# A nanobody against prefoldin subunit 6

A tyrosine on a strand of prefoldin subunit 6 offered a nanobody both its ring and its backbone, beside a patch of nonpolar and charged helical residues.

Target: MTALQAKLQAASSEYSKLQLEMSTIVEARQRLDAQHSENELVNAEFTKLTSENTVYKQIGPVLVKQEQDDAKKDVKSRLEFIASEIKRVEAQLQDVQARSDKKKQEVRRVLPVP

Starting nanobody: QVQLVESGGGLVQAGASLRLSCAASGSTSGAIVIGEGWYRQAPGKQRELVAAIEPSTGKTNYADSVKGRFTISRDRAKNMVYLQMNSLKPEDTAVYYCNFESGIGRYVIESWGQGTQVTVSS

Here is the predicted structure of the unmutated complex.
């Protein structure tokens, strides 16, 4: 009884910790999705640039004039970086889900069948 | 991409009034207009700011030479910017250009119209 109660408490505590970690990873994924969507809009807008347009980049409190081709390259590089970060975070989420499922099975083995 | 077309220029006598219009058309992918203004360029001179308006606050700025005589305004529903020019002087003779500044992400895109001629005879 006391040993069984200690095992149940340890498994439940670790399961709860994994749920919190999963929530943190989901929030990180959501922020990366928003950044990706924002930069996709910038990329789409840049395909419509003409010689009647001048592009500036905001760096802190100042605007710095950018060549249109350099600005286009900058946005595409940012999209590639964000996409790779999304893949990394997805792998983290899969790992935490797998660890959570394993811990859930450990709790089930400890609990008596009603 | 926003396209700008100015209209309302012409030849008038000193003391007359004119209203310039700037029609903004075209699509955006998420750019937000952060500045709208009128510039002018007389022959042999540099292009100069005449009037500007900040859409988010409604704050306006005017060149000293036009304060009290010119008024910039906007119609958000029609995507129009206006310059009411009263008490016109020969010194106001210039090509007037509409200018938009749009923000998207960490970039600002500046757009210009083709201009409309205003000529004020004495």
């Amino acid at each position: 009884m006391t040993a069984l109660q200690a095992k149940l408490q340890a498994a439940s505590s670790e399961y709860s910790k994994l749920q919190l970690e999963m929530s943190t990873i989901v929030e990180a994924r959501q922020r990366l999705d928003a950044q990706h969507s924002e930069n996709e809009l910038v990329n789409a807008e840049f395909t419509k640039l003409t010689s009647e347009n001048t592009v500036y980049k905001q760096i802190g409190p100042v605007l710095v004039k950018q060549e249109q081709d350099d600005a286009k390259k900058d946005v595409k590089s940012r999209l590639e970086f964000i996409a790779s970060e999304i893949k990394r975070v997805e792998a983290q989420l899969q790992d935490v889900q797998a660890r959570s499922d394993k811990k859930k099975q450990e709790v089930r083995r400890v609990l008596p069948v009603p | 991409q926003v396209q700008l077309v100015e209209s309302g220029g012409g030849l008038v006598q000193a003391g007359a009034s004119l209203r310039l219009s700037c029609a903004a058309s075209g699509s955006t992918s998420g750019a937000i207009v952060i500045g709208e203004g009128w510039y002018r360029q007389a022959p042999g001179k540099q292009r100069e700011l005449v009037a500007a308006i900040e859409p988010s606050t409604g704050k306006t700025n005017y060149a000293d030479s036009v304060k009290g005589r010119f008024t910039i305004s906007r119609d958000r529903a029609k995507n129009m910017v206006y310059l009411q020019m009263n008490s016109l002087k020969p010194e106001d003779t210039a090509v007037y250009y509409c200018n938009f500044e749009s923000g998207i992400g960490r970039y600002v895109i500046e757009s210009w119209g083709q201009g409309t001629q205003v000529t004020v005879s004495s």

All structures and outcomes here were computed, and no affinity was measured. Numbering runs sequentially along each chain, without an antibody scheme.

The binder's CDR3 loop paired its backbone with that tyrosine, target Tyr56, and the flanking Thr54 and Gln58, while CDR1 met target Glu45 and Lys48. Each round made substitutions in the binder, starting from the best design so far.

## Round 1: Ile104 to Thr, Val108 to Ile, Ile109 to Leu, Ser111 to Gly

Ile104 lay against target Leu41, Val42 and Glu45, Val108 against target Leu63, and Ile109 against target Phe46, Leu49 and Asn53. Ser111 hydrogen-bonded to that asparagine. With these substitutions, the binder was predicted to hold the target far less firmly, and they were dropped. No reliable complex emerged. Disturbed packing at either isoleucine was a plausible cause.

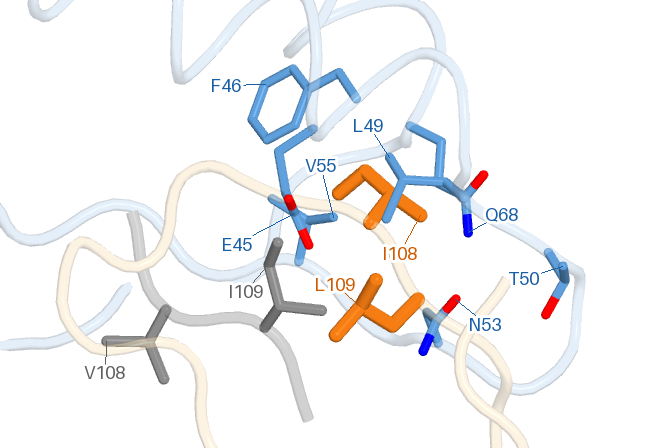
Ile109 to Leu and Val108 to Ile, overlaid on the earlier pose near target Phe46 and Leu49, with old side chains gray, new ones orange and target residues blue. Throughout, dashed lines are the polar contacts of just the one model drawn; the text goes by what most predictions agree on, which may be fewer bonds.

## Round 2: Tyr107 to Ala, Ser111 to Glu

Tyr107 sat among target Val42, Phe46, Lys57 and Val75 and hydrogen-bonded to target Asp74, while Ser111 bonded to target Asn53. Once both were replaced, the modelled binder bound far more loosely and could not be placed with confidence. Losing the ring probably emptied a pocket, although Glu111 may have contributed.

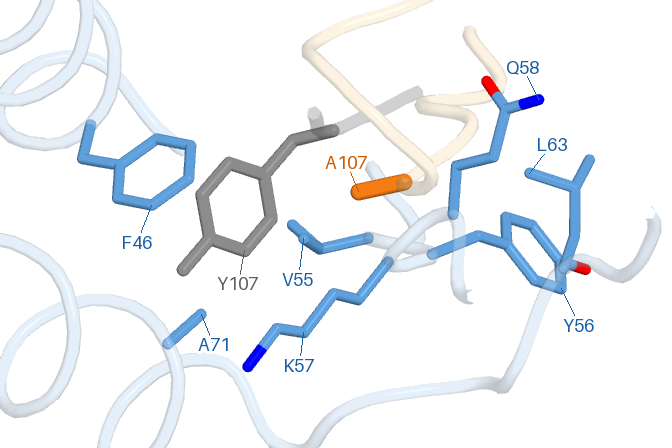
Tyr107 to Ala, overlaid on the earlier pose near target Phe46 and Lys57.

## Round 3: Thr28 to Ser, Arg106 to Ser

Thr28 grazed target Glu45 and Lys48. Arg106 rested against target Lys57 and Arg78, both positive like itself. What the pair produced was essentially unaltered predicted binding, so the starting design stayed. Ser106 kept the backbone bond to target Gln58, suggesting that the arginine side chain was dispensable.

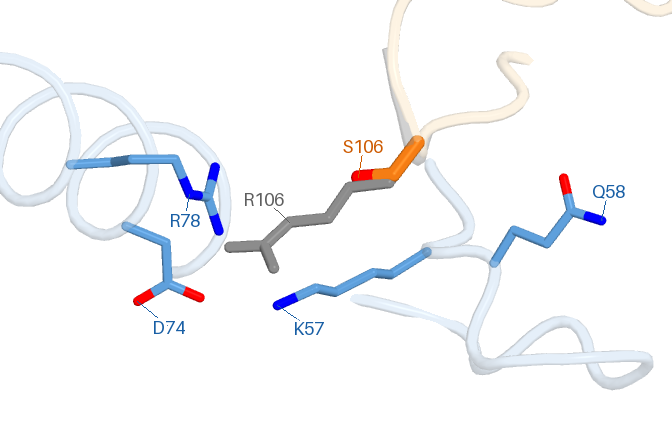
Arg106 to Ser, near target Lys57, Gln58 and Arg78.

## Round 4: Thr28 to Ser, Gly105 to Tyr, Arg106 to Gly, Tyr107 to Trp

Thr28 lay at the rim, Gly105 skimmed target Glu38 and Val42, Arg106 faced like charges, and Tyr107 occupied the pocket. Next to the starting design, this variant was predicted to bind better, and it became the best design so far.

Tyr105 covered target Glu38, Leu41 and Val42, while Trp107 extended the pocket contacts to target Val55, Gln66 and Ala71. Gly106 kept its backbone bond. Greater burial and less repulsion may both have helped, but their effects were not separated.

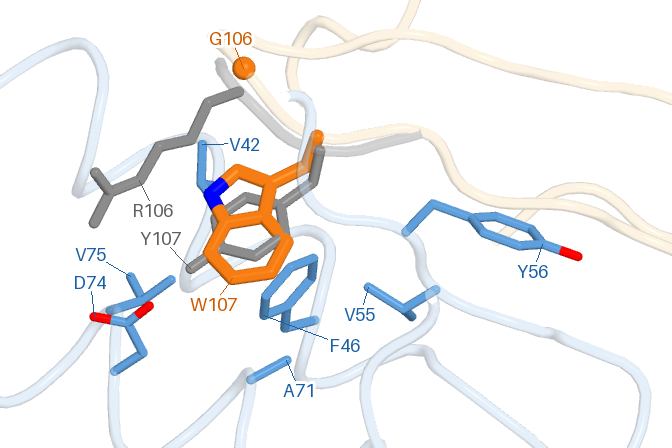
Tyr107 to Trp and Arg106 to Gly, near target Phe46, Val55 and Ala71.

## Round 5: Ser28 to Arg, Tyr105 to Lys

Ser28 brushed target Glu45 and Lys48, and Tyr105 lay along the same helix. With arginine and lysine, the binder was predicted to hold the target less firmly, and neither was kept. Lys105 missed target Leu41, and binder Ser29 lost two hydrogen bonds. Either loss could have mattered.

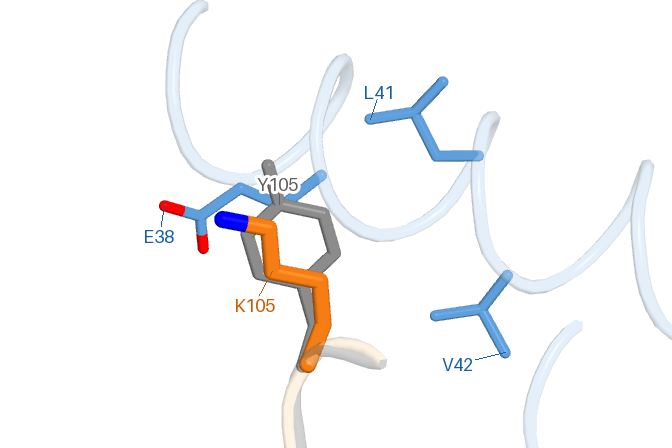
Tyr105 to Lys, near target Glu38, Leu41 and Val42.

## Round 6: Ser27 to Asp, Ser28 to Asp, Tyr105 to Trp, Val108 to Asn

Ser27 hydrogen-bonded to target Lys48, with Ser28 nearby. Tyr105 covered the helix, and Val108 touched target Tyr56 and Leu63. Once all were replaced, the modelled binder bound far more loosely, with no dependable pose. Acids near target Glu45 or a polar amide against target Leu63 were possible causes.

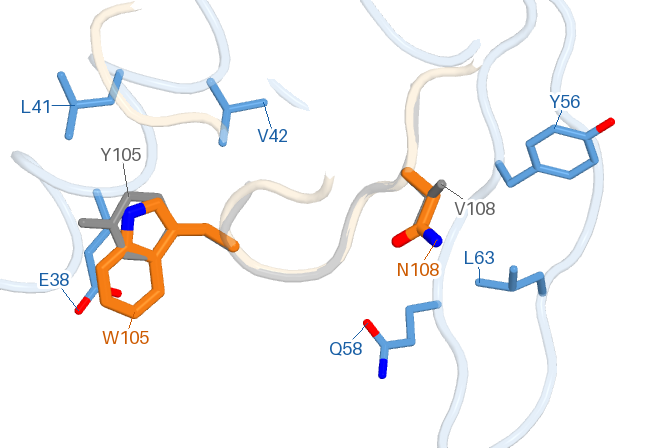
Val108 to Asn and Tyr105 to Trp, near target Leu41, Tyr56 and Leu63.

## Round 7: Trp107 to Tyr, Ser111 to Gly

Trp107 filled the pocket, and Ser111 bonded to target Asn53. These substitutions produced weaker predicted binding and were discarded. Tyr107 no longer packed against target Gln66, Ala71 or Asp74, and Gly111 lost the hydrogen bond. This suggested a preference for the larger ring, though glycine's flexibility could also have hurt.

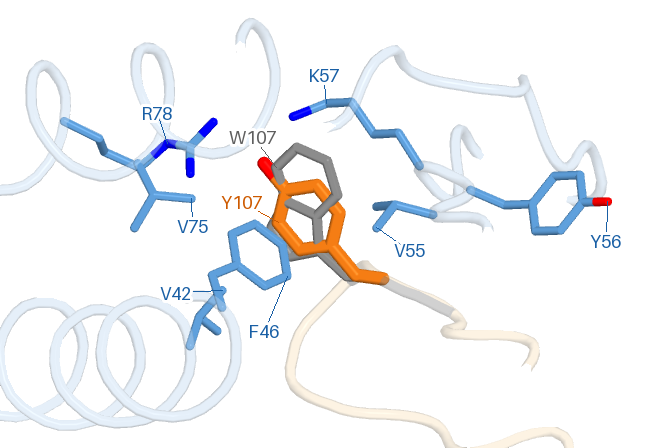
Trp107 to Tyr, near target Val42, Phe46 and Val75.

## Round 8: Ser29 to Glu, Glu101 to Leu

Ser29 hydrogen-bonded to target Glu45 and Lys48, whereas Glu101 in CDR3 had no lasting target contact. Next to the best design so far, the variant was predicted to bind better and was carried forward. Glu29 leaned on target Leu41, Ser28 gained a bond to target Glu45, and Leu101 stayed out of contact. The gain might have come from rearranged CDR1 contacts or from within the nanobody.

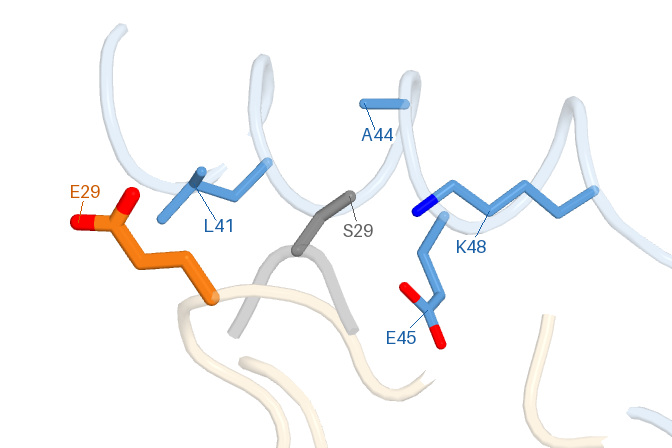
Ser29 to Glu, near target Leu41, Glu45 and Lys48.

## Round 9: Glu36 to Met, Pro55 to Thr

Neither Glu36 in CDR1 nor Pro55 in CDR2 touched the target consistently. Once methionine and threonine were in the sequence, computed affinity was higher, and both were retained. The new residues made no steady contact either, so the interface did not explain the gain.

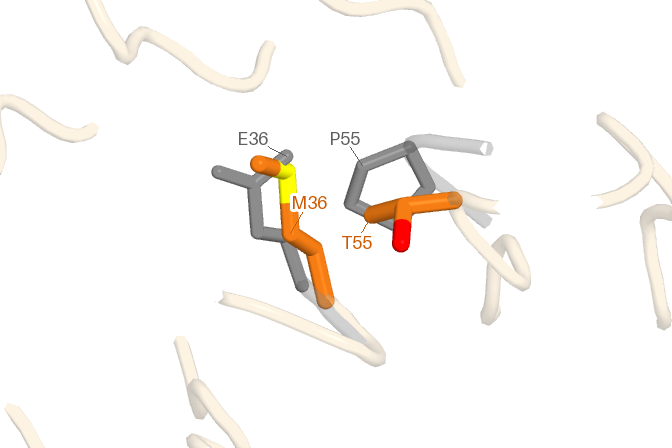
Glu36 to Met and Pro55 to Thr, with no target residue close enough to draw.

## Round 10: Gly30 to Ser, Ala31 to Leu

In CDR1, Gly30 just reached target Leu41, and Ala31 had no regular partner. With these substitutions, the binder was predicted to hold the target about as firmly, and they were not kept. Leu31 met target Glu45, perhaps offsetting packing lost by binder Glu29 and Val108.

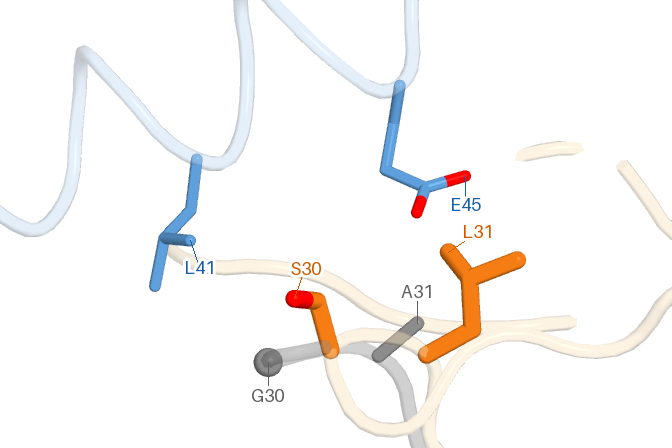
Gly30 to Ser and Ala31 to Leu, near target Leu41 and Glu45.

## Round 11: Ser28 to Asn, Ser111 to Asn

The serines hydrogen-bonded to target Glu45 and Asn53, respectively. Once both became asparagine, the modelled binder bound much as before, so the serines stayed. Both bonds survived, and Asn28 added one to target Lys48. Exposed hydrogen bonds may have added little because water competes for them.

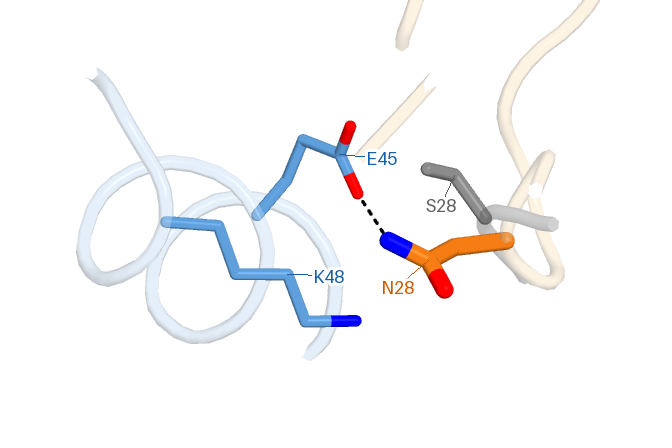
Ser28 to Asn, near target Glu45 and Lys48.

## Round 12: Val108 to Ile, Ser111 to Phe

Val108 touched target Tyr56 and Leu63, and Ser111 bonded to target Asn53. The larger pair produced roughly unaltered predicted binding and was set aside. Ile108 reproduced valine's contacts, while Phe111 traded the hydrogen bond for packing, suggesting that this bond was not essential.

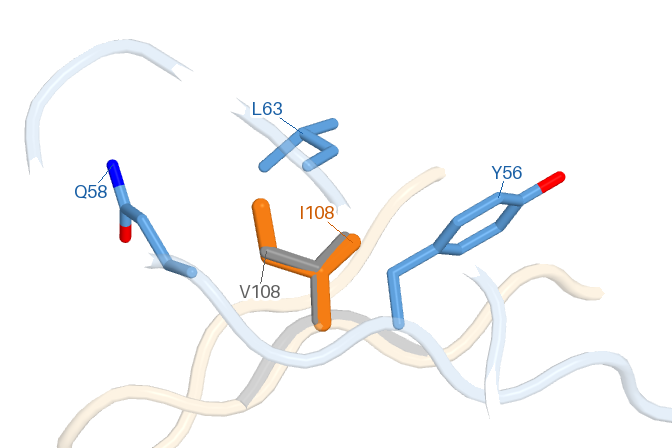
Val108 to Ile, near target Tyr56, Gln58 and Leu63.

## Round 13: Trp107 to Asn, Ser111 to Glu

Trp107 bridged the target's helices and strand, while Ser111 met target Asn53. Next to the best design so far, this variant was predicted to bind far worse, and its placement was uncertain. As in round 2, an emptied pocket was the likely cause, but both rounds also introduced Glu111.

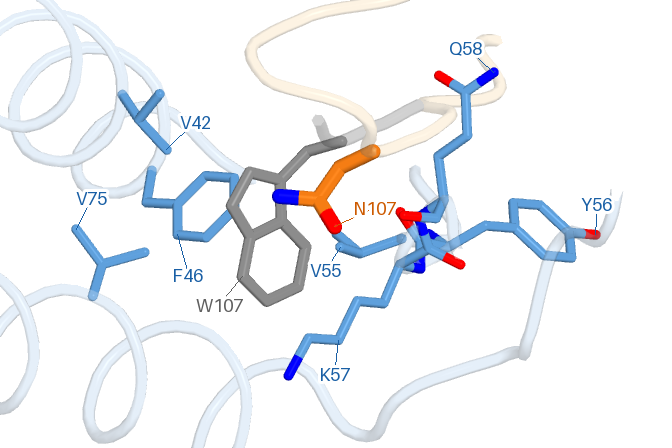
Trp107 to Asn, near target Val42, Phe46 and Val55.

## Round 14: Glu29 to Asp, Gly30 to Asn

Glu29 rested on target Leu41, which Gly30 only grazed. Once Asp29 and Asn30 were in the sequence, expected affinity was about unchanged, and neither was adopted. Asn30 took over the contact that the shorter Asp29 lost, apparently an even exchange.

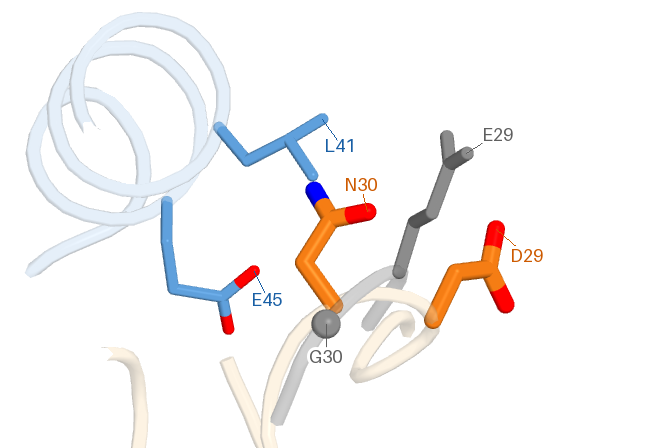
Gly30 to Asn and Glu29 to Asp, near target Leu41 and Glu45.

## Round 15: Val108 to Ile, Ser111 to Leu

Val108 again started against target Tyr56 and Leu63, and Ser111 against target Asn53. With this pair, the modelled binder held the target about as firmly, so nothing was carried forward. Ile108 preserved the contacts and Leu111 scarcely reached the target, further evidence that position 111 contributed little.

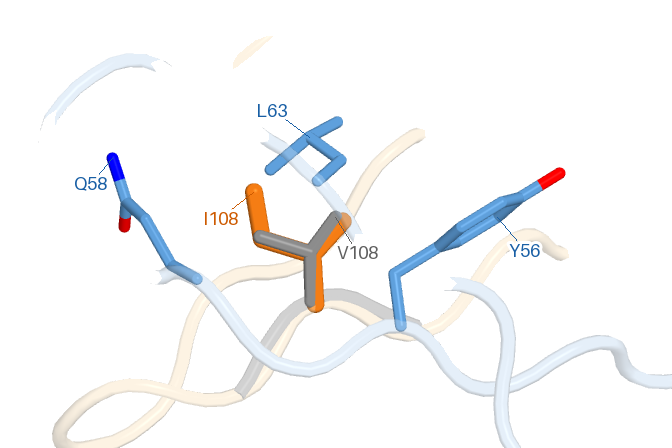
Val108 to Ile, beside target Tyr56 and Leu63.

## Round 16: Val108 to Ile, Glu110 to Phe

Both residues packed against target Tyr56. Glu110 also hydrogen-bonded to it and, through its backbone, to target Asn53 and Thr54. Once both were replaced, the binder was predicted to bind far more loosely. Phe110 still touched the tyrosine but lost the bonds to it and to target Asn53, and Ile108 no longer packed against the tyrosine. Since Ile108 had twice been tolerated, replacing the glutamate was the likelier cause.

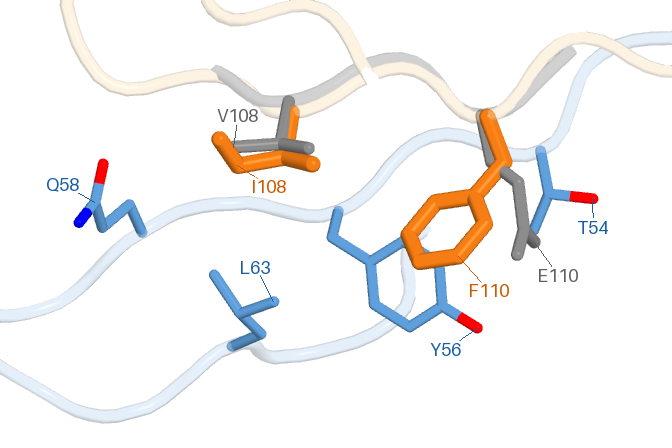
Val108 to Ile and Glu110 to Phe, near target Thr54, Tyr56 and Leu63.

## Round 17: Tyr105 to Asn, Glu110 to Met

Tyr105 covered target Glu38, Leu41 and Val42, and Glu110 held the strand. What these substitutions produced was weaker predicted binding. Asn105 bonded to the backbone of target Glu38 but missed target Leu41, while Met110 lacked the bonds to target Asn53 and Tyr56. Both losses echoed earlier rounds, and either could have contributed.

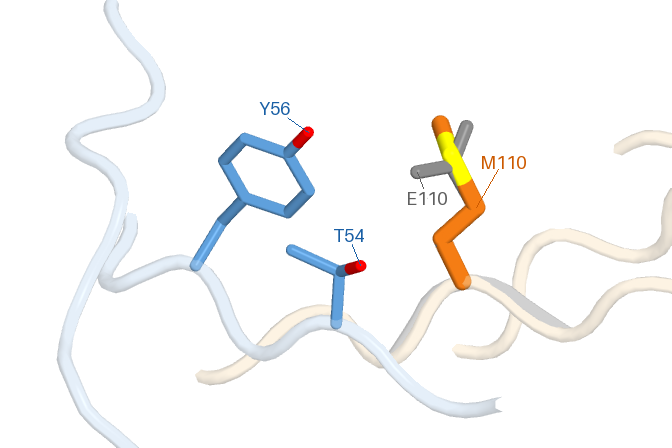
Glu110 to Met, near target Thr54 and Tyr56.

## The resulting design

The overall best came from round 9 and was predicted to bind far better than the start, in a confidently modelled complex. It carried Thr28 to Ser, Ser29 to Glu, Glu36 to Met, Pro55 to Thr, Glu101 to Leu, Gly105 to Tyr, Arg106 to Gly and Tyr107 to Trp.

Final nanobody: QVQLVESGGGLVQAGASLRLSCAASGSSEGAIVIGMGWYRQAPGKQRELVAAIETSTGKTNYADSVKGRFTISRDRAKNMVYLQMNSLKPEDTAVYYCNFLSGIYGWVIESWGQGTQVTVSS

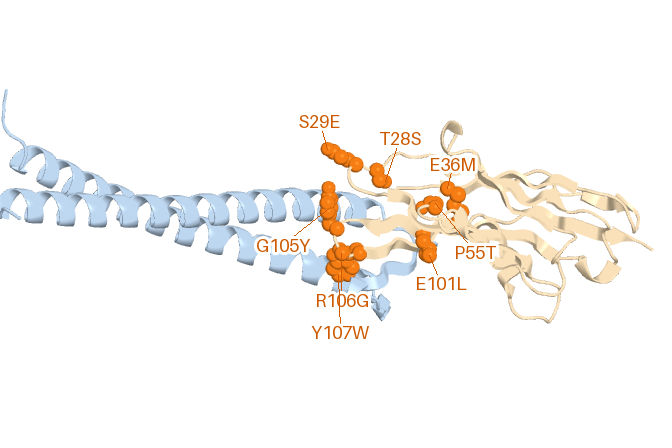
The final complex, with the target pale blue, the binder pale orange and substituted side chains as orange spheres.

## What this target wants

The predictions favored a CDR3 whose backbone paired with the target strand at binder positions 106, 108 and 110. They favored tryptophan at 107 in the pocket by target Phe46, tyrosine at 105 over target Leu41, and glutamate at 110 bonding to target Tyr56. A small residue sufficed at binder position 106 and valine or isoleucine at 108, while Ile104 and Ile109 supplied nonpolar packing. Binder positions 28 to 31 and 111 accepted several alternatives.

Because substitutions always came in groups, these preferences remained inferences. The predictions disfavored designs that shrank binder residue 107, put polar residues at 104 or 108, replaced Tyr105 or Glu110, or placed acids at 27 and 28 or at 111.